The binder covers a patch of phage baseplate assembly protein W, from an unclassified Paenibacillus, where a helix with acidic and hydrophobic side chains lies beside a short strand. The binder is a nanobody, and both chains are numbered sequentially, with no antibody numbering scheme. Every structure and every change in binding described here is computed, and none has been measured.

Target sequence: MFTALKLDDTGDITLLTGQLQMVSGTEAIVQRCRIILGTHKGEWFLNPELGIDHSKFFGKHVSKEEMHDEIVSGLMQESHIQTVDSVDFVIDRVNRLVTVSFTATGIDGEAITAEGVGIGG

Starting nanobody: QVQLVETGGGLVQAGGSLRLSCAASGSISSIRYIGWFRQAPGKEREFVATISSRSRNTYYADSVKGRFTISRDNGKNMVYLQMHSLKPEDTAIYYCAATDRYSPNNPDYFKYWGQGTQVTVSS

Modelled complex:
């Protein structure tokens, strides 16, 4: 079971009583997925392939099928996911926010379920 | 109502190359991902590679990254798996498979399967 630093909703490191907080197991995998889906592809010059193309969710004439495929492509970047099993999303065009729910199977066979994973905002 | 036919399997020495082909026919407009799984004797089917029918996104098992390339022929409804640097552990029956679900690599969500083609890699 791997561990990682715990992040808040904005992607900043979370401290409790002045100490670093950690997440582990499936919570850490979900946190990494939130980072991937929240990262605009090309944003990181050291890893320009990390992330997804956010413009596909708010552009004119982009199909739901293309949006699903973009989310899947992001989730498949996470090395601790063995399979992506389902993806659903809801678009709030007024607030330019996409909320993703997904299920996956981890490399150790663990069931991973995530809801409320945001794109945009 | 989707039919998948594989060709190109065979016997090859370790380090060699092989190209598998999959012809898709029928109600193929509903397919989201198409690609290859393999099954060695006594083991579960395992993901090898898939490609999105809607985009150029490709997905690979870690064990084959850098050695295998999946591609499509847009006009022929053909999917290819180019295999290089083959190893004895690549020996398996290779199946073409397709899904209308949003899972690019979980075999339980792939509804359409070909008959399989044997790939044998000798040491």
């Amino acid at each position: 079971m791997f561990t990682a630093l715990k992040l808040d909703d904005t992607g900043d490191i979370t401290l409790l009583t002045g100490q670093l907080q950690m997440v582990s197991g499936t919570e850490a995998i979900v946190q990494r997925c939130r980072i991937i889906l929240g990262t605009h592809k090309g944003e990181w010059f050291l890893n320009p392939e990390l992330g997804i193309d956010h413009s596909k969710f708010f552009g004119k004439h982009v199909s739901k099928e293309e949006m699903h495929d973009e989310i899947v492509s992001g989730l498949m970047q996470e090395s601790h996911i063995q399979t992506v099993d389902s993806v659903d999303f809801v678009i709030d065009r007024v607030n330019r926010l996409v909320t993703v729910s997904f299920t996956a199977t981890g490399i150790d066979g663990e069931a991973i379920t995530a809801e409320g994973v945001g794109i945009g905002g | 109502q989707v039919q998948l036919v594989e060709t190109g399997g065979g016997l090859v020495q370790a380090g060699g190359s092989l190209r598998l082909s999959c012809a898709a026919s029928g109600s193929i407009s509903s397919i989201r991902y198409i690609g290859w799984f393999r099954q060695a004797p006594g083991k579960e089917r395992e993901f090898v590679a898939t490609i999105s029918s809607r985009s150029r996104n490709t997905y690979y098992a870690d064990s084959v990254k850098g050695r295998f390339t999946i591609s499509r022929d847009n006009g022929k409804n053909m999917v290819y798996l180019q295999m290089h640097s083959l190893k004895p552990e690549d020996t398996a029956i290779y199946y073409c498979a397709a899904t209308d679900r949003y899972s690019p690599n979980n075999p339980d969500y792939f509804k359409y399967w070909g008959q399989g083609t044997q790939v044998t890699v000798s040491s």

At the start, the binder's Y33 in CDR1 and S52, S55 and N57 in CDR2 hydrogen-bond to D69 on the target helix. Binder R32, Y59 and Y102 rest against the same helix, while CDR3 continues across to the target strand at Q82 to D85.

In round 1, I34M in the binder, compared with the running best (here the starting design), produces equivalent predicted binding. Neither isoleucine nor methionine at this CDR1 position keeps a steady contact with the target, which probably explains the indifference. Binder Y59 picks up target V72 with no evident benefit, and the mutation is not kept.

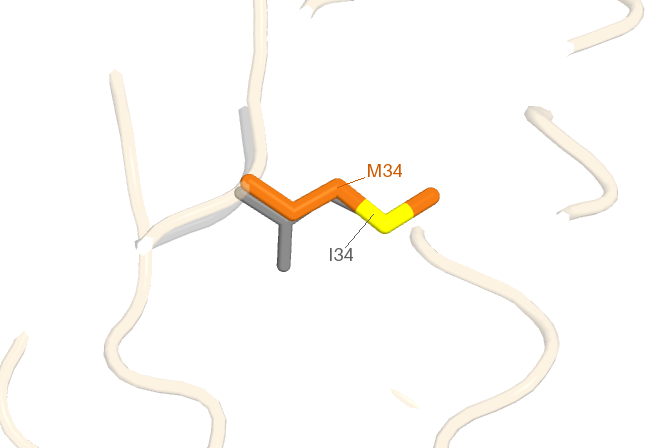
I34M, with no target residue near enough to draw; close-ups show the old side chain in gray, the new one in orange and target residues in blue. The close-ups each come from a single predicted structure, whose polar contacts are dashed; the text goes by what most predictions agree on, which may be fewer bonds.

Bottom line on Y33K in round 2: much poorer predicted binding. The CDR1 tyrosine hydrogen-bonds to target D69, whereas the lysine variant cannot be placed on the target with confidence. A positive charge looks suited to an aspartate, but a flexible lysine probably cannot hold a donor in position as the rigid ring does.

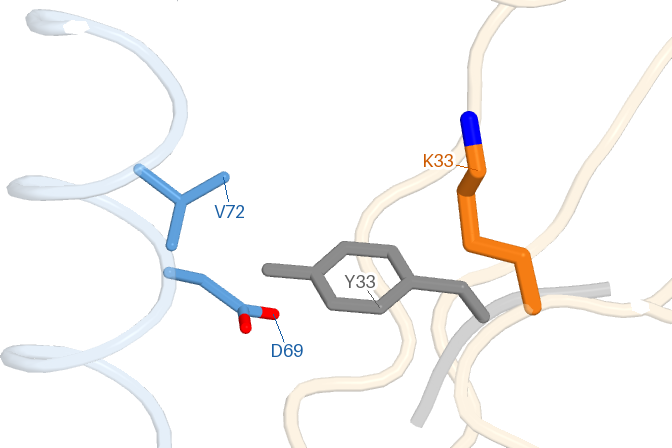
Y33K beside target D69 and V72.

Once S103T is made in round 3, the modelled interaction with the target is severely undermined. This CDR3 serine hydrogen-bonds to the backbone of target V84 and lies against D85. Threonine keeps the hydroxyl, yet no reliable complex emerges, suggesting that there is no room for an added methyl so near the strand.

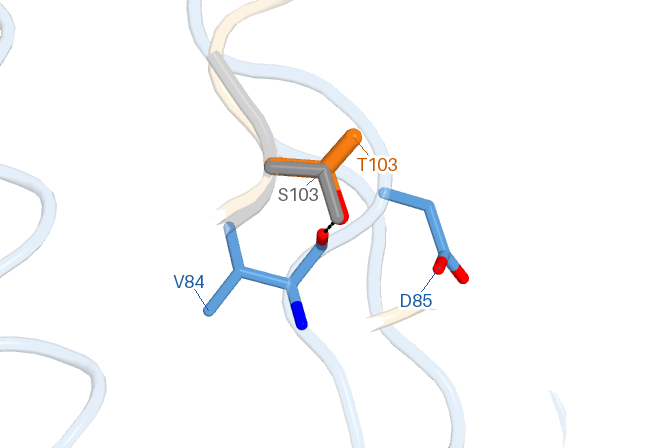
S103T beside target V84 and D85.

Consider R32K in round 4. Relative to the running best, the predicted affinity is raised. The CDR1 arginine only leans on target E65, while the lysine also forms a salt bridge with it, perhaps because the shorter side chain places its charge better. Binder Y59 gains contact with target V72, and binder Y102 with E65. This variant becomes the running best.

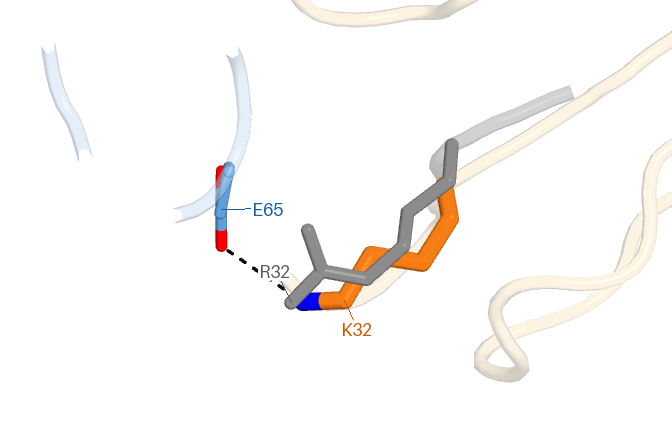
R32K beside target E65.

In round 5, Y33V produces far looser predicted binding than the running best. The binder's tyrosine now both touches and hydrogen-bonds to target D69, and valine leaves the binding mode unresolved. Taken with the lysine result, this suggests that the position needs tyrosine's combination of reach, ring and hydroxyl.

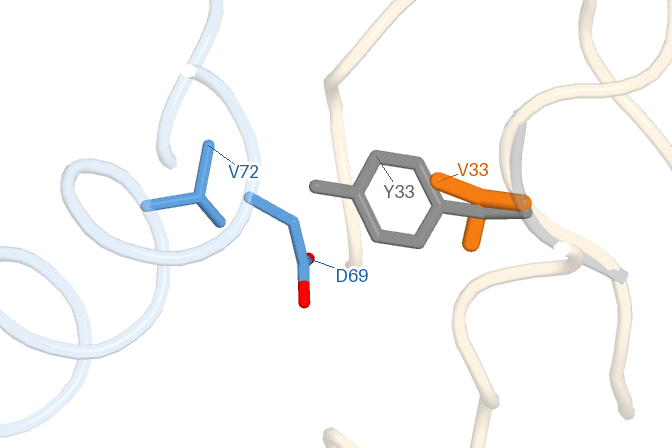
Y33V laid onto the earlier design's pose, with target D69 and V72.

Bottom line on N105Q in round 6: much poorer binding in the model. The CDR3 asparagine sits against target M76 and T83 and hydrogen-bonds to the backbone of Q82 and V84. With glutamine, no dependable placement is found. Backbone partners can adjust very little, so an amide carried one carbon farther probably overshoots them.

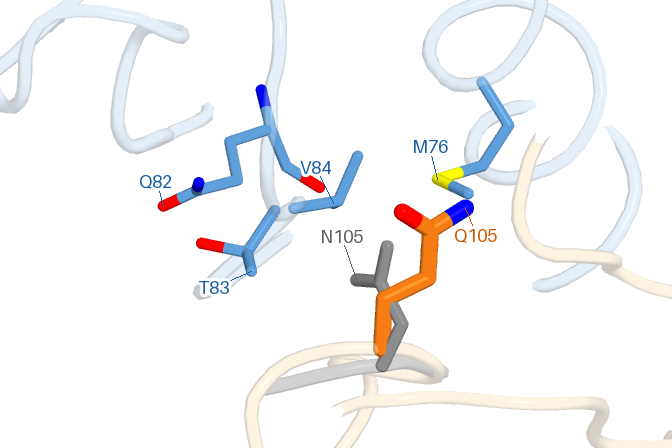
N105Q laid onto the earlier design's pose, with target M76, Q82, T83 and V84.

Once Y59W is made in round 7, the predicted interaction is greatly weakened. This CDR2 tyrosine hydrogen-bonds to target D69 and covers V72, S73 and M76, while tryptophan keeps only S73. The binder shifts, losing the K32 salt bridge to target E65, and its N57 trades target D69 for K56. New contacts elsewhere do not compensate, and the larger ring, lacking a hydroxyl, seems a poor fit.

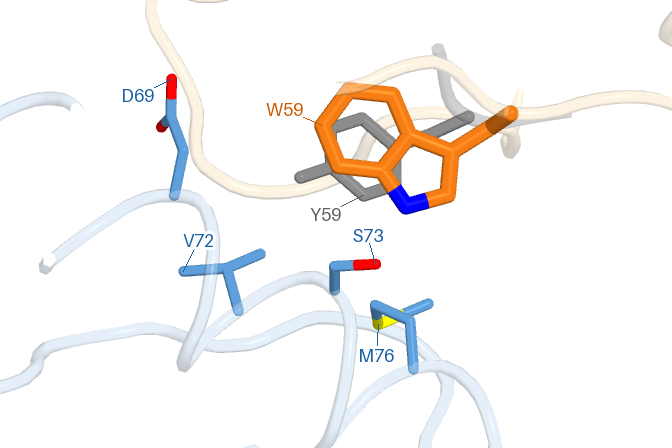
Y59W with target D69, V72, S73 and M76.

Consider S52D in round 8. The computed affinity falls far below that of the running best. The CDR2 serine only grazes target D69 at this stage, but aspartate puts a negative charge right beside it. Binder Y33 and S55 lose their hydrogen bonds to D69, although binder K32 gains a salt bridge to it. Repulsion probably disrupts the surrounding network.

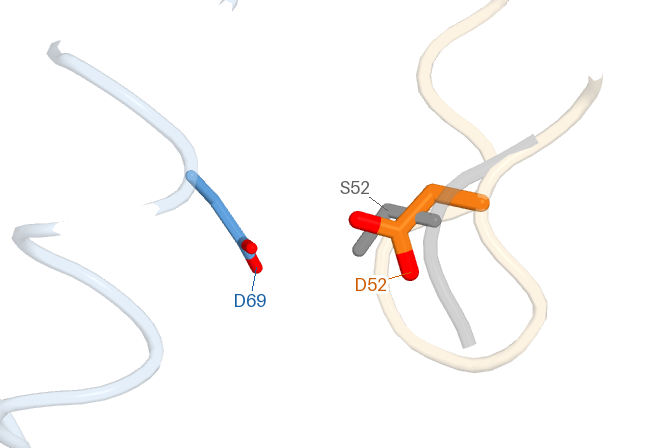
S52D beside target D69.

In round 9, Y102W produces tighter predicted binding than the running best. The CDR3 tyrosine lies against target E65 and H68, and tryptophan keeps both while extending to D69. This tyrosine has no hydrogen bond with the target to give up, unlike binder Y59, so the broader ring plausibly adds surface at little cost. W102 joins K32 in the running best.

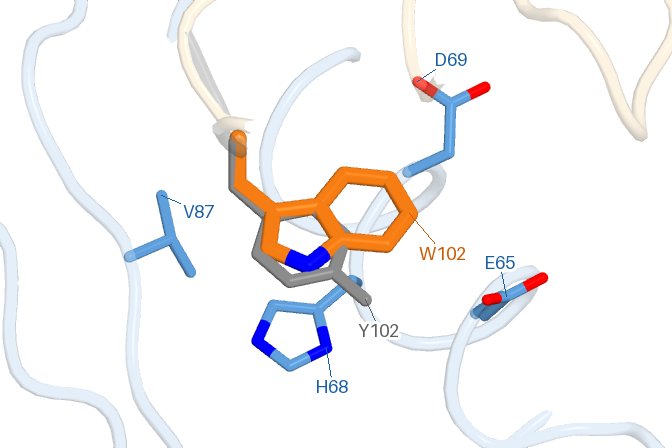
Y102W with target E65, H68, D69 and V87.

Bottom line on N106H in round 10: poorer predicted binding. The CDR3 asparagine touches target T83 and hydrogen-bonds to D85. Histidine retains the T83 contact but loses the bond, probably because its ring cannot present a donor at the same distance and angle.

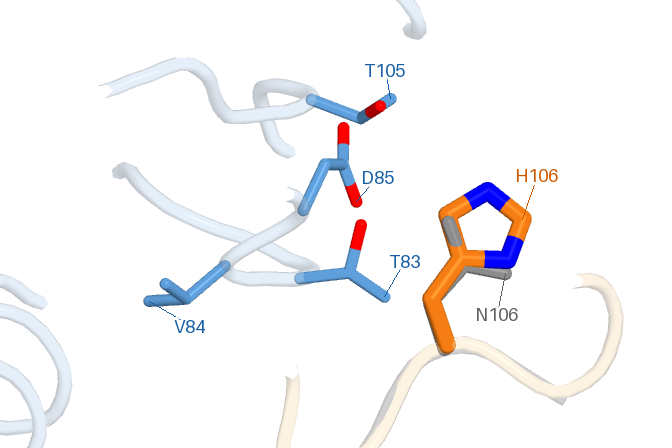
N106H with target T83, V84, D85 and T105.

Once S52R is made in round 11, the modelled interaction is badly undermined. The binder's serine lies at the fringe of target D69, and arginine yields no trustworthy arrangement of the two proteins. With both charges faring badly here, the likely requirement is a small, neutral residue that leaves room for its neighbours.

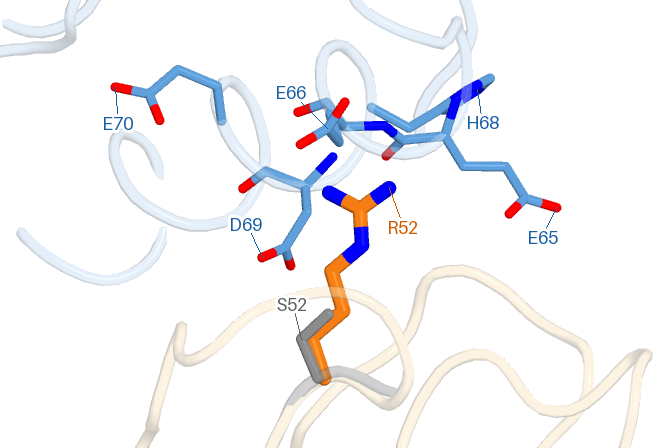
S52R laid onto the earlier design's pose, with target E65, E66, H68, D69 and E70.

Consider P104D in round 12. Relative to the running best, the predicted affinity is sharply lowered. The CDR3 proline nestles against target V72, M76 and V84, a hydrophobic patch between helix and strand. The aspartate variant has no convincing docked structure. Burying a charge there would be costly, and the loop may also miss proline's stiffness.

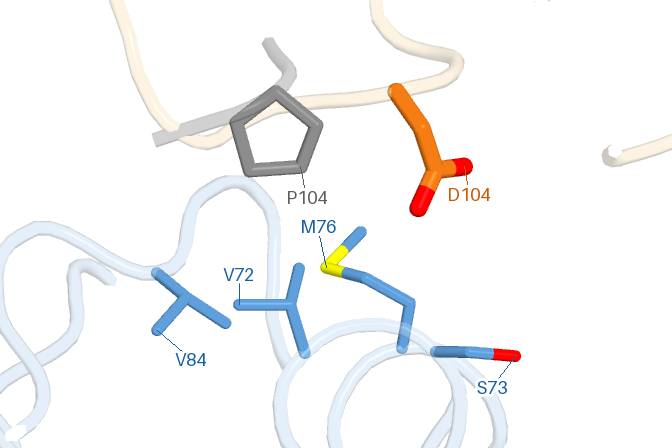
P104D with target V72, S73, M76 and V84.

In round 13, N105P produces looser predicted binding than the running best. The binder's asparagine bonds to the backbone of target Q82 and V84, while proline has no donor and makes no lasting contact. The binder moves, its Y33 leaves target D69 for M76, and its K32 salt bridge is lost. As with glutamine, the likely cause is the loss of a precisely placed amide.

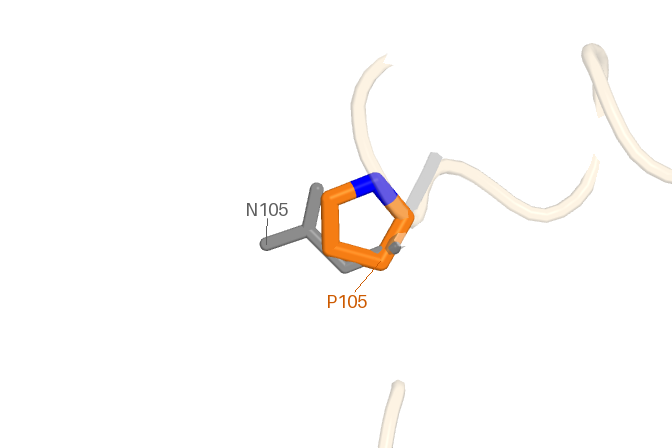
N105P, with the old binder laid onto the new pose and no target residue near enough to draw.

Bottom line on N106Q in round 14: much poorer computed binding. Like histidine, glutamine at this binder position keeps target T83 and loses the hydrogen bond to D85, so asparagine's length appears to matter. Binder Y33 also loses its packing against target D69, and binder Y59 its bond to that residue's backbone. These distant changes may explain the size of the drop, though their cause is unclear.

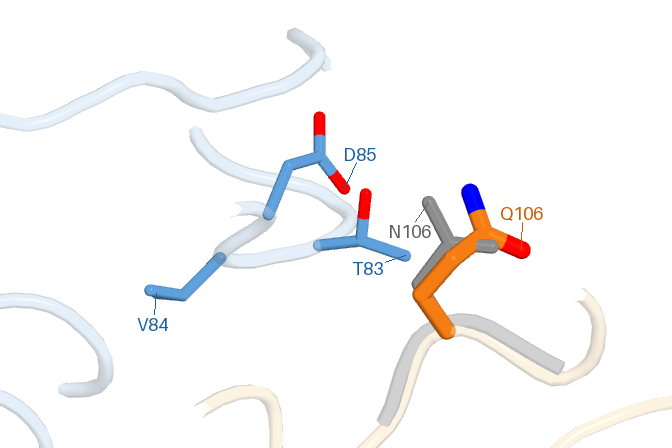
N106Q with target T83, V84 and D85.

Once P104N is made in round 15, the predicted interaction is heavily weakened. The binder's proline covers target V72, M76 and V84, whereas asparagine merely brushes S73. The binder slides, and its K32 and R54 both lose salt bridges to target E65. Since a neutral polar residue also fares badly, aspartate's charge is unlikely to be the whole problem, and proline's nonpolar ring seems to be what counts.

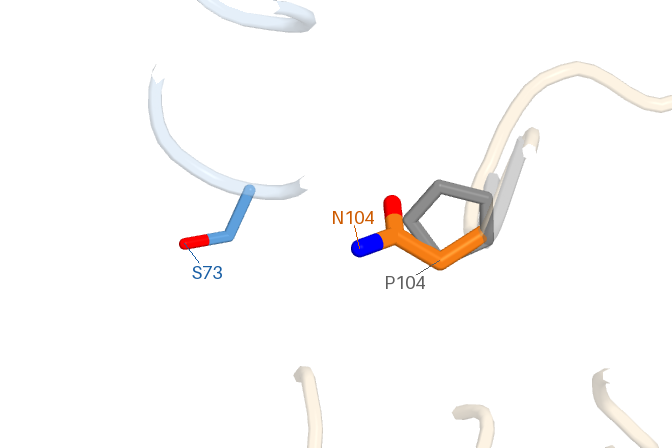
P104N, with the old binder laid onto the new pose and target S73 drawn.

Consider R54Y in round 16. Relative to the running best, the predicted affinity is raised. The CDR2 arginine touches target E65 and forms a salt bridge with it, and tyrosine keeps only the packing. Binder K32 loses its bridge to E65 too, while binder S52 gains a hydrogen bond to target D69. Exposed salt bridges are often worth little, so a ring against E65 and the added bond may outweigh them. Y54 is carried forward with K32 and W102.

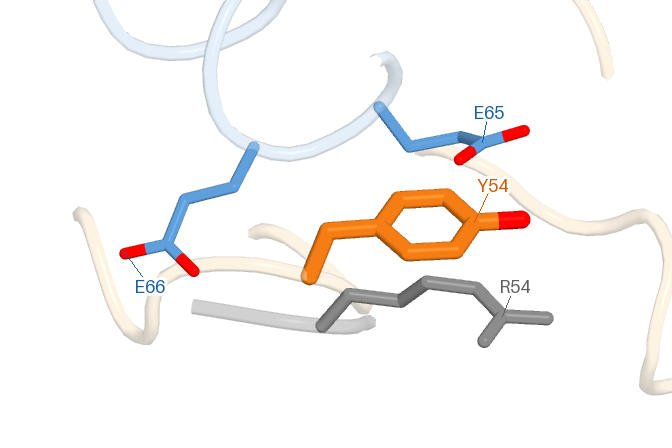
R54Y beside target E65 and E66.

In round 17, N57I produces looser predicted binding than the running best. The CDR2 asparagine hydrogen-bonds to target D69, while isoleucine touches D69 and S73 but cannot donate a bond. Binder Y59 loses its hydrogen bond to D69, and binder Y33 and P104 lose packing against target D69 and V84, respectively. Hydrophobic contact appears to be a poor substitute for a donor here, and the mutation is dropped.

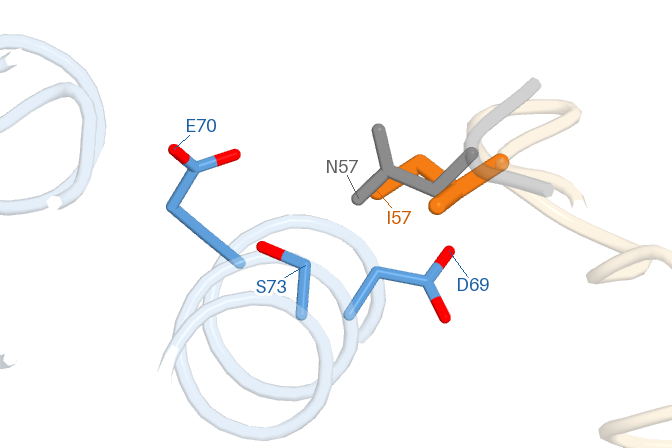
N57I with target D69, E70 and S73.

The best design overall is R32K+Y102W+R54Y. It is predicted to bind far better than the starting nanobody, and its interface is modelled with confidence.

Final nanobody: QVQLVETGGGLVQAGGSLRLSCAASGSISSIKYIGWFRQAPGKEREFVATISSYSRNTYYADSVKGRFTISRDNGKNMVYLQMHSLKPEDTAIYYCAATDRWSPNNPDYFKYWGQGTQVTVSS

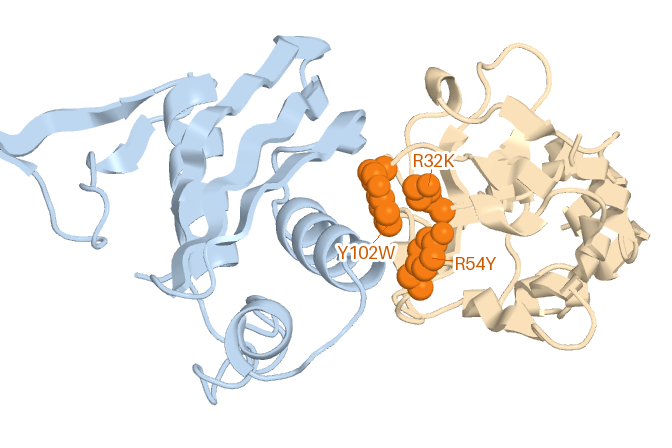
The final complex, with the target in pale blue, the binder in pale orange and the side chains that differ from the start as orange spheres.

The predictions favor a binder that surrounds target D69 with neutral hydrogen-bond donors, here Y33, S52, S55, N57 and Y59. Tyrosine is preferred at binder positions 33 and 59, and position 52 does best small and uncharged. Against the target's V72, M76 and V84 they favor the compact, nonpolar P104. Along the target strand they favor short polar side chains, with binder S103 and N105 bonding to the backbone and N106 to D85.

The modelled gains all come around target E65, where aromatic rings suit binder positions 54 and 102. Lysine does better than arginine at position 32, but it makes no steady contact in the final complex, so its salt bridge appears dispensable. The changes to avoid, on these predictions, are charges at binder positions 33 and 52, removal of the donors around target D69, polar replacements for P104, and even slightly larger side chains facing the strand.